# Tuning a nanobody against a YolD-like protein

The target was a YolD-like family protein from Kroppenstedtia pulmonis, possibly just one domain of it, and the binder was a 113-residue nanobody.

Target sequence: MNLDRFHLSHWKDLSFEERLKALQDLEHHYAKVQGRKPRNVESEKMPGLNYMGYYDPSQDIIKINEDHIKQDDFHYCCVETVIHEGRHAYQEE

Starting nanobody: QVQLVESGGGLVQPGRSLRLSCAASGYSSSKYIRAWYRQAPGKQRELVASILSSGDTVYADSVKGRFTISRDNGKNTVYLQMNSLKPEDTAVYYCNVFLSEYWGQGTQVTVSS

Predicted complex (target, then binder):
Amino acid sequence: MNLDRFHLSHWKDLSFEERLKALQDLEHHYAKVQGRKPRNVESEKMPGLNYMGYYDPSQDIIKINEDHIKQDDFHYCCVETVIHEGRHAYQEE
Amino acid sequence: QVQLVESGGGLVQPGRSLRLSCAASGYSSSKYIRAWYRQAPGKQRELVASILSSGDTVYADSVKGRFTISRDNGKNTVYLQMNSLKPEDTAVYYCNVFLSEYWGQGTQVTVSS
């Protein structure tokens, strides 16, 4: 997997949709590593920046705080949230 | 400048254990994901294990139950405890701060009778 997109110098030049696709590709990467099925990664508007994201077992979807994706300084937070919530999805299997 | 130094590799018989260490210098790594990768001859470098800033761990399916990643934030060091080693674990093992471009020279692990 090409990780260059997650360096801040590249990330800041990505559109919202390109950032979301990069996070989706990260989930596919970790799913392959863990031998599990990949989940869809979607954005969701949340009440504040202290909300990271969650795994929704009813929809089988990983949700990331939309405001974290929009803001350059939260790129690493988005990365950790995807990996963390993908781990929760694996625990539900 | 970030430097990563792997150590602890060697030649061991199948079923034995090794513990790899990865010391980081040039910054505190406690808030970043740390990872171990390996590369066997003629193969692509593959992710073996990750440890998140929270302490949560992720393992490749091929090593789950046999390998344990851990960290000592006071020493800026991560470890890979490798138990029940198999010949297919033979590779150069690299550590990395996840998403950094910095890699060490790696440490060779050879599992052979």

The site was mostly helical. It included the target's L26, Y30, V33 and Q34 in one stretch and Y76, V79, E80, I83, H84 and R87 in another, with L3, F6 and H7 near the N-terminus. Numbering here runs sequentially along each chain, without any antibody scheme.

All the structures and binding outcomes below came from prediction, and none was measured. Each mutant was made from the best design so far and compared with it.

## CDR contacts with the target's helices and N-terminus

Flag on V58→W: possible large loss of predicted affinity. The binder's V58, in CDR2, had rested against the target's Y30 and Q34. With tryptophan there, the complex could not be modelled reliably, leaving no new contacts to inspect. Most likely the indole ring was too big for a space that suited valine. V58 stayed.

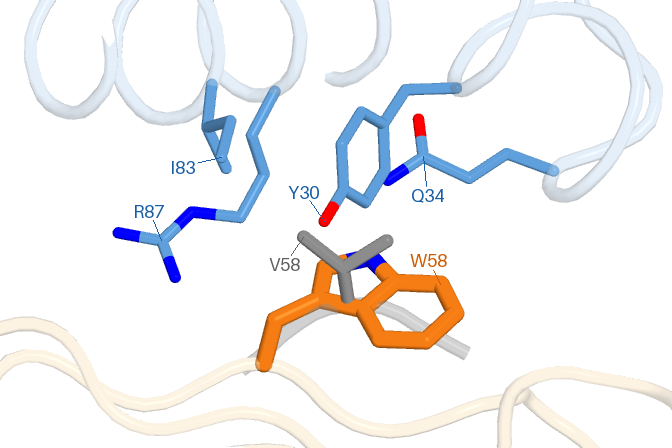
V58→W near the target's Y30, Q34, I83 and R87, with the old side chain in gray, the new one in orange and target residues in blue. In every panel, a dashed line is a polar contact in that particular model; the text goes by what most predictions agree on, which may be fewer bonds.

In the computational screen, L99→Y was predicted to leave binding about the same. This CDR3 leucine had touched the target's L3, F6, Y76 and V79, and its backbone had hydrogen-bonded to H7. Tyrosine gave up the L3 and H7 contacts but bonded to the backbone of Y76. Elsewhere, the binder's F98 reached the target's F6 while its Y32 lost Y76. Gains and losses apparently cancelled, and the change was not kept.

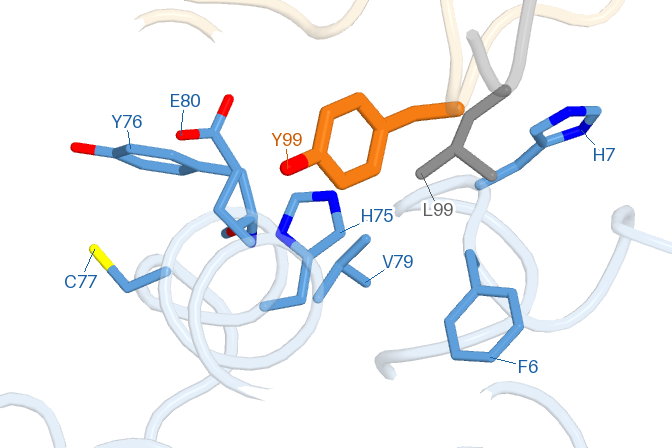
L99→Y beside the target's F6, H7, Y76 and V79.

The I33→S variant showed weaker predicted binding. The binder's I33, in CDR1, had lain against the target's E80 and made a backbone hydrogen bond to Y76. The mutant gave no trustworthy complex. Serine could in principle make the same backbone bond, so the missing nonpolar bulk seemed the likelier problem. It was dropped.

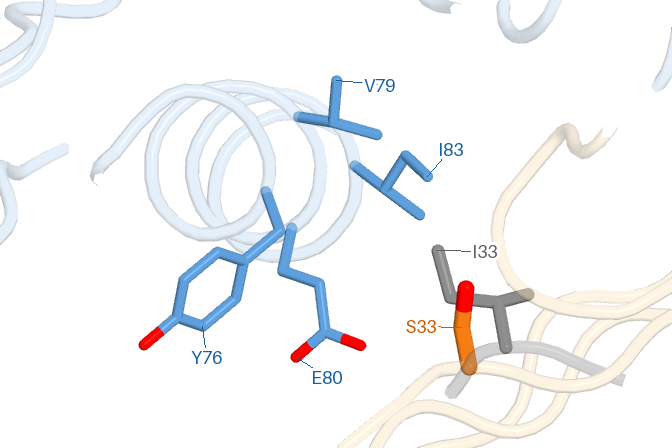
I33→S with the target's Y76, V79, E80 and I83.

For I33→Y, the flag was a possible loss of predicted affinity. Again no dependable binding geometry emerged to replace isoleucine's contacts with the target's Y76 and E80. Since both a smaller and a larger polar residue had fared worse, the position probably called for a medium-sized aliphatic side chain. I33 was retained.

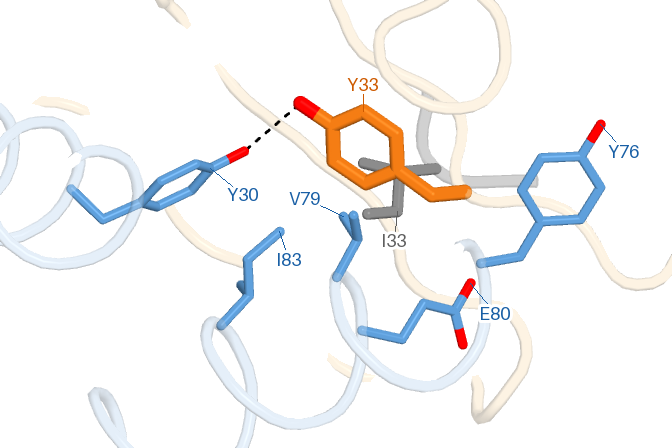
I33→Y among the target's Y30, Y76, V79, E80 and I83.

L99→N was predicted to make little difference to binding. Asparagine touched the target's F6 and H7, but lacked leucine's contacts with L3, Y76 and V79 and its backbone bond to H7. The binder's neighbouring F98 picked up F6 and Y76, which may have compensated. Leucine stayed, although CDR3 seemed able to redistribute its contacts.

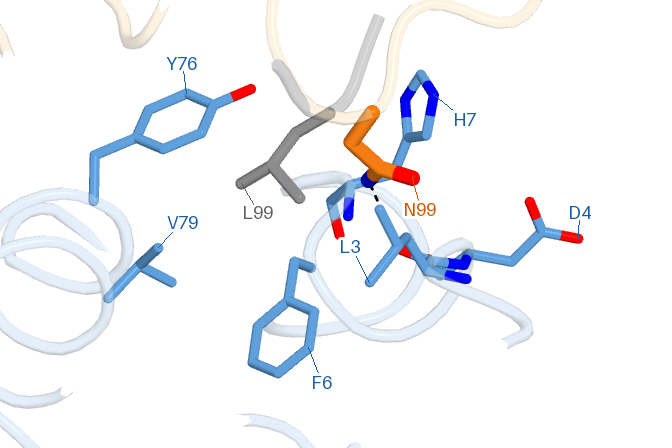
L99→N near the target's L3, F6, H7, Y76 and V79.

## CDR2 and CDR1 along the helical face

The L52→T variant showed essentially unchanged binding in the model. The binder's L52, in CDR2, had leaned on the target's I83 and H84. The shorter threonine touched E80 instead, while the binder's D56 added close contact with H84. Threonine's methyl group may have preserved enough nonpolar surface to get by. The change was not carried forward.

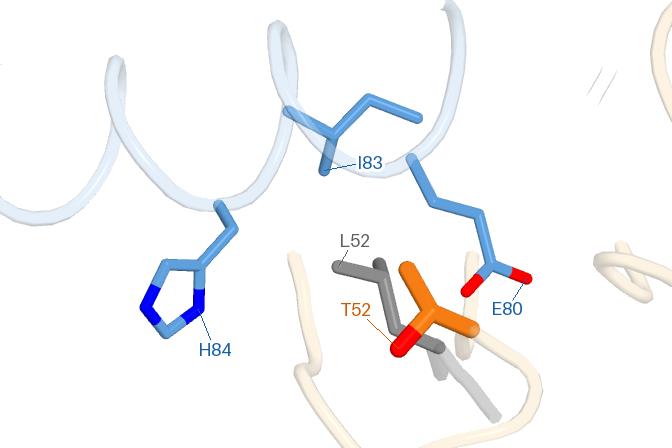
L52→T facing the target's E80, I83 and H84.

Flag on S50→T: possible gain in predicted affinity. The binder's S50, in CDR2, had sat against the target's Y30 and hydrogen-bonded to it, and threonine did both as well. The new contact was elsewhere, between the binder's F98 and the target's I83. Adding a methyl while keeping the hydroxyl may have tightened the local fit a little. This became the best design so far.

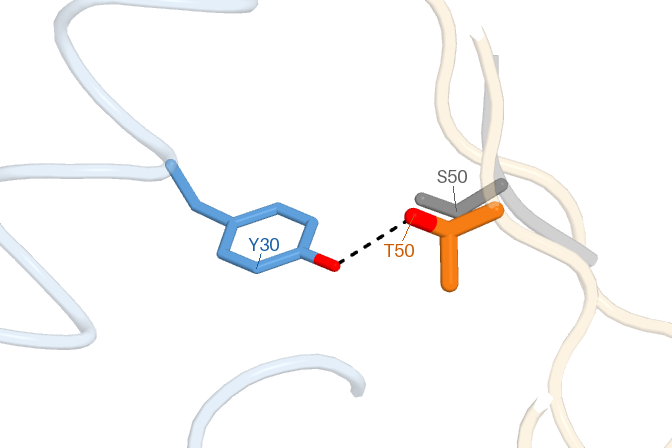
S50→T next to the target's Y30.

The screen predicted that Y59→G would leave binding roughly where it was. This CDR2 tyrosine had only grazed the target's V33 and Q34, as did glycine. A hydrogen bond appeared between the binder's K64 and the target's Y90, without any clear benefit. The ring evidently contributed little to the modelled interface, and the change was not adopted.

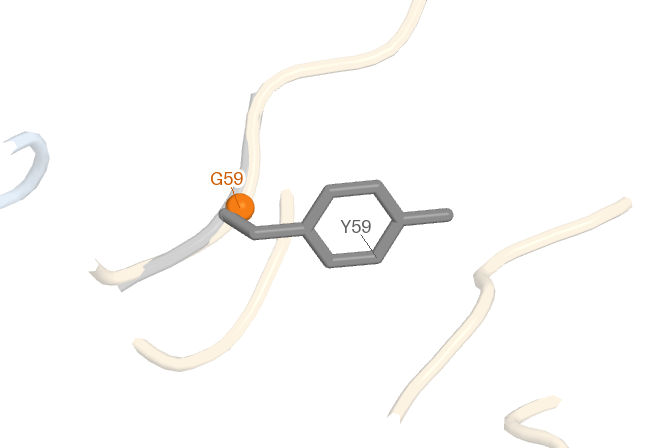
Y59→G, with no target residue close enough to be drawn.

The Y32→I variant also showed about the same predicted binding. The binder's Y32, in CDR1, had rested on the target's Y76, whereas isoleucine made no lasting contact with the target. The binder's F98 lost its hold on I83 too. Neither contact appeared essential, but nothing was gained, so tyrosine stayed.

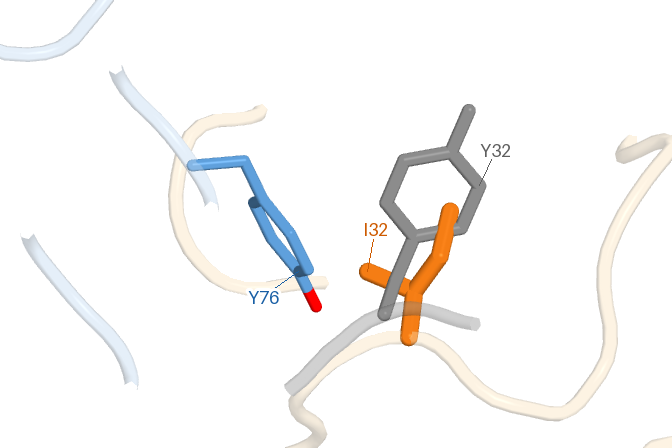
Y32→I near the target's Y76.

T50→L was flagged for a possible large drop in predicted affinity. The binder's threonine had offered the target's Y30 both a hydrogen bond and a close fit, and with leucine no credible complex was found. Leucine has no hydroxyl and takes up more room, and either difference could have been responsible. T50 remained.

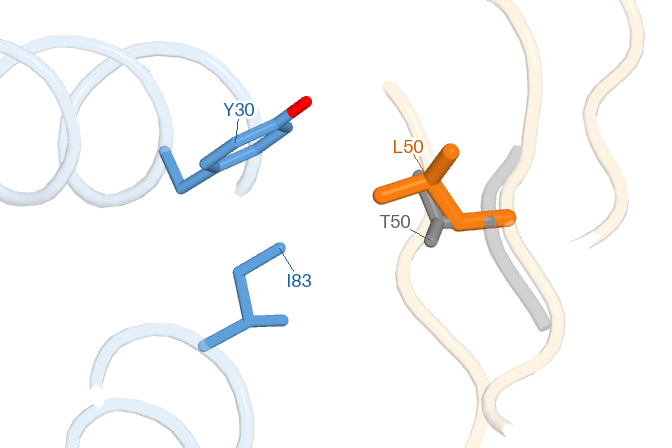
T50→L with the target's Y30 and I83.

## The CDR3 backbone

In the screen, S100→G was predicted to strengthen binding. The binder's S100 had only brushed the target's H7, and glycine only brushed L3 and H7, so the more telling differences were next door. The binder's E101 now lay against H7 and made a backbone hydrogen bond to it, while F98 traded the target's I83 for Y76. Glycine allows backbone angles that other residues resist, which plausibly let CDR3 settle differently. It joined T50 in the best design so far.

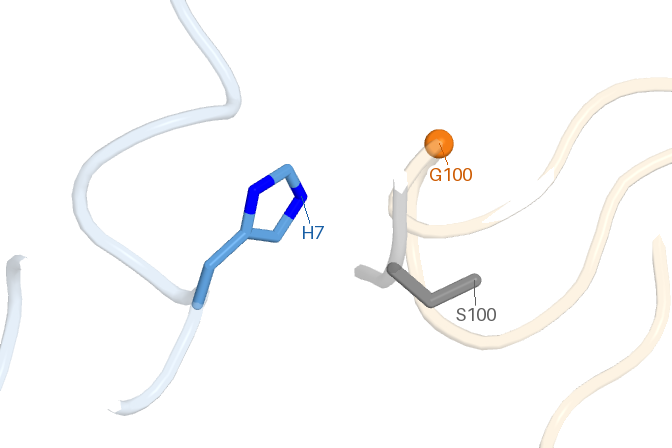
S100→G near the target's H7, with the old binder laid onto the new pose.

## CDR2 and CDR1 around the target's H84, Y30 and Y76

The L52→N variant showed much weaker predicted binding. The binder's leucine had covered the target's I83 and H84, but the asparagine mutant could not be placed with any certainty. Asparagine is close to leucine in size, which pointed to polarity as the trouble. Unlike threonine, it has no methyl to offer, and burying its amide was probably costly. L52 stayed.

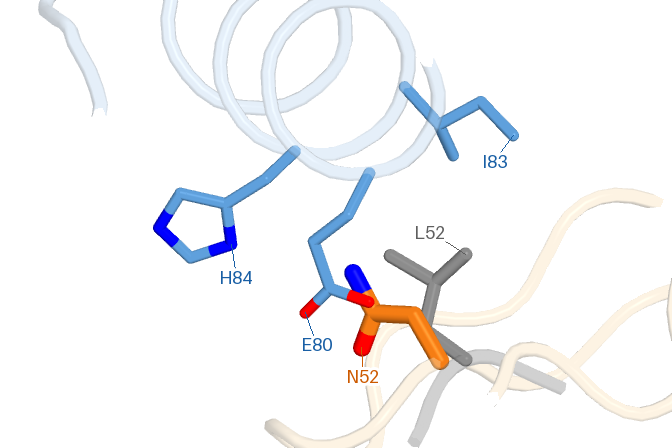
L52→N beside the target's E80, I83 and H84.

Flag on D56→N: possibly no effect on predicted affinity. This CDR2 aspartate had hydrogen-bonded to the target's H84 and formed a salt bridge with R87. Asparagine kept the H84 bond and still lay against R87, but lost the charge pairing. Meanwhile, the binder's L99 reached the target's L26, and E101 bonded to Y76. Either the salt bridge was worth little or those gains offset it. Aspartate was kept.

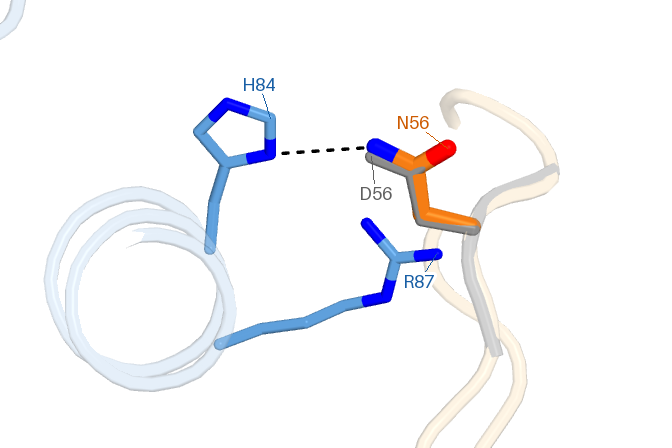
D56→N with the target's H84 and R87.

T50→S, a return to the starting residue, was predicted to leave binding about unchanged. Both side chains touched the target's Y30 and hydrogen-bonded to it. The binder's I33 swapped its close contact with the target's E80 for a backbone hydrogen bond. Threonine's earlier advantage was not evident now that G100 was present, so the methyl's value seemed to depend on context, with the small hydroxyl side chain as the common thread. T50 stayed.

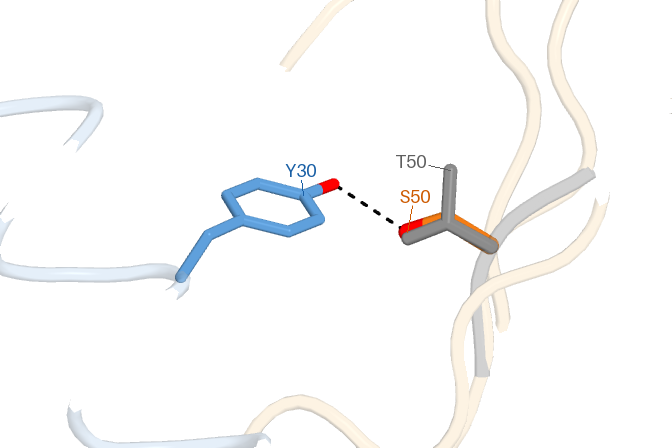
T50→S against the target's Y30.

The L52→K variant showed sharply reduced binding in the prediction. Leucine's contacts with the target's I83 and H84 gave way to a complex too uncertain to interpret. The target's E80 was close by, but any attraction to it did not rescue lysine. As with asparagine, a strongly polar group seemed ill-suited to this spot, and the change was discarded.

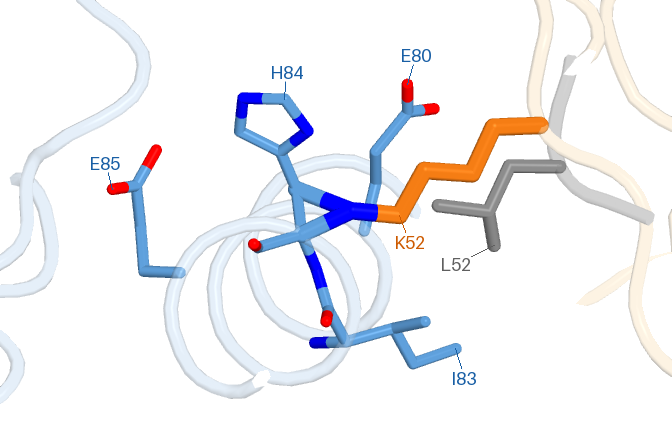
L52→K near the target's E80, I83, H84 and E85.

For Y32→F, the flag was a possible no-op for predicted affinity. The binder's phenylalanine rested on the target's Y76 just as tyrosine had, suggesting that the hydroxyl added little. That agreed with the tolerance of isoleucine here. Y32 was left in place.

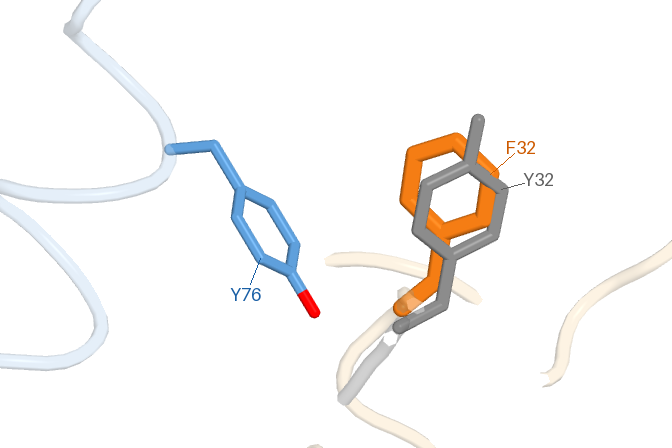
Y32→F alongside the target's Y76.

## CDR3 against the target's H7 and Y76

The screen predicted that F98→N would strengthen binding. This CDR3 phenylalanine had begun against the target's L3, L26, Y30 and V79, but by now lay against H75, Y76 and V79. Asparagine kept only Y76, while the binder's E101 gained a hydrogen bond to that same tyrosine. The contacts alone did not fully explain the improvement, though removing a bulky ring may have eased the loop's fit. N98 was added to the best design so far.

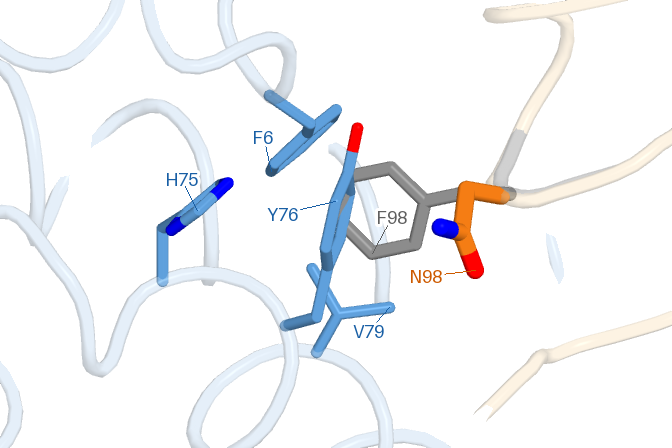
F98→N with the target's F6, H75, Y76 and V79.

The E101→D variant showed reduced predicted binding. The CDR3 glutamate had hydrogen-bonded to the target's Y76 and, through its backbone, to H7. Aspartate touched both and kept the Y76 bond, but the backbone bonds to H7 from positions 101 and 99 disappeared. A new backbone bond from the binder's S54 to the target's E80 did not make up for them. Reaching Y76 with a shorter side chain may have pulled the loop out of register with H7. E101 stayed.

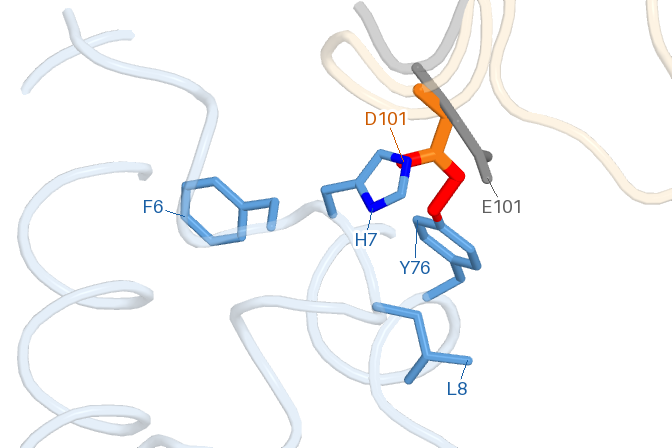
E101→D near the target's F6, H7, L8 and Y76.

Flag on L99→M: possible gain in predicted affinity. In this background, the binder's leucine had touched the target's L3, F6 and V79 and made a backbone bond to H7. Methionine preserved all of that and also reached Y76, as did the binder's I33. A flexible, unbranched hydrophobic chain probably fitted the patch better. Tyrosine and asparagine had brought no gain here, though they were tried with the original CDR3. M99 was kept.

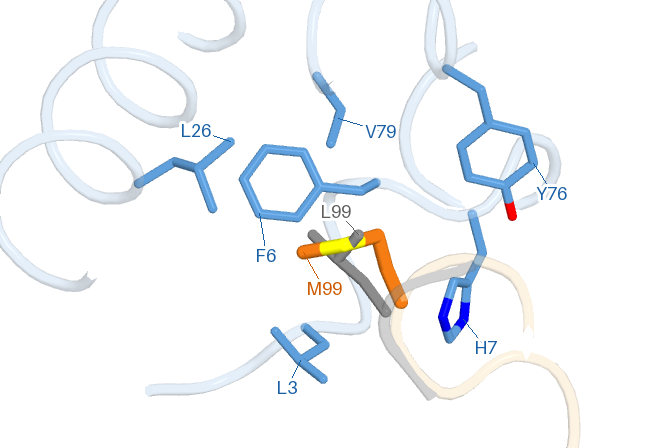
L99→M among the target's L3, F6, H7, L26, Y76 and V79.

## The whole interface

The best design overall carried S50→T + F98→N + L99→M + S100→G. It was predicted to bind far better than the starting nanobody, and its interface was modelled with confidence.

Final nanobody: QVQLVESGGGLVQPGRSLRLSCAASGYSSSKYIRAWYRQAPGKQRELVATILSSGDTVYADSVKGRFTISRDNGKNTVYLQMNSLKPEDTAVYYCNVNMGEYWGQGTQVTVSS

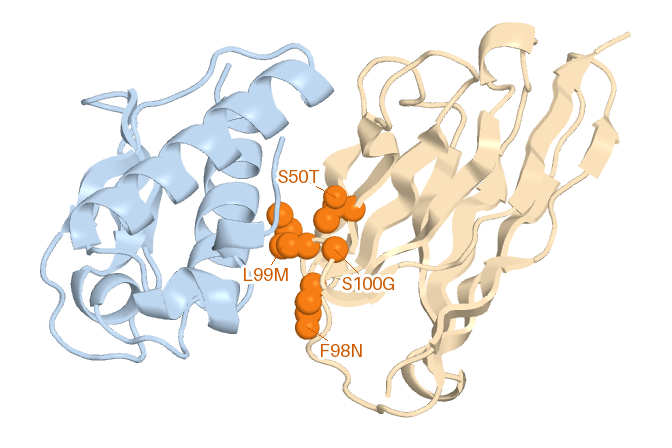
The final complex, with the target in pale blue, the binder in pale orange and the side chains that differ from the start as orange spheres.

Along the target's helices, the predictions favored compact side chains that fitted closely. These were threonine or serine at binder position 50 to hydrogen-bond with the target's Y30, valine at 58 against Y30 and Q34, isoleucine at 33 against Y76, V79 and E80, and leucine at 52 over I83 and H84, where threonine was also tolerated. Aspartate or asparagine at 56 served the target's H84 and R87. The binder's S53 bonded to E80, T57 to R87 and D61 to V33, and L47 lay against Y30 and V33, but these positions were never varied.

In CDR3, the predictions favored asparagine at 98 beside the target's Y76, methionine at 99 for the patch formed by L3, F6, Y76 and V79, glycine at 100, and glutamate at 101 to span H7 and Y76. Binder positions 32 and 59 mattered little among the changes tried. The things to avoid, on the computed evidence, were tryptophan at 58, leucine at 50, asparagine or lysine at 52, serine or tyrosine at 33, and a shorter acid at 101 that cost the loop its backbone bonds to the target's H7.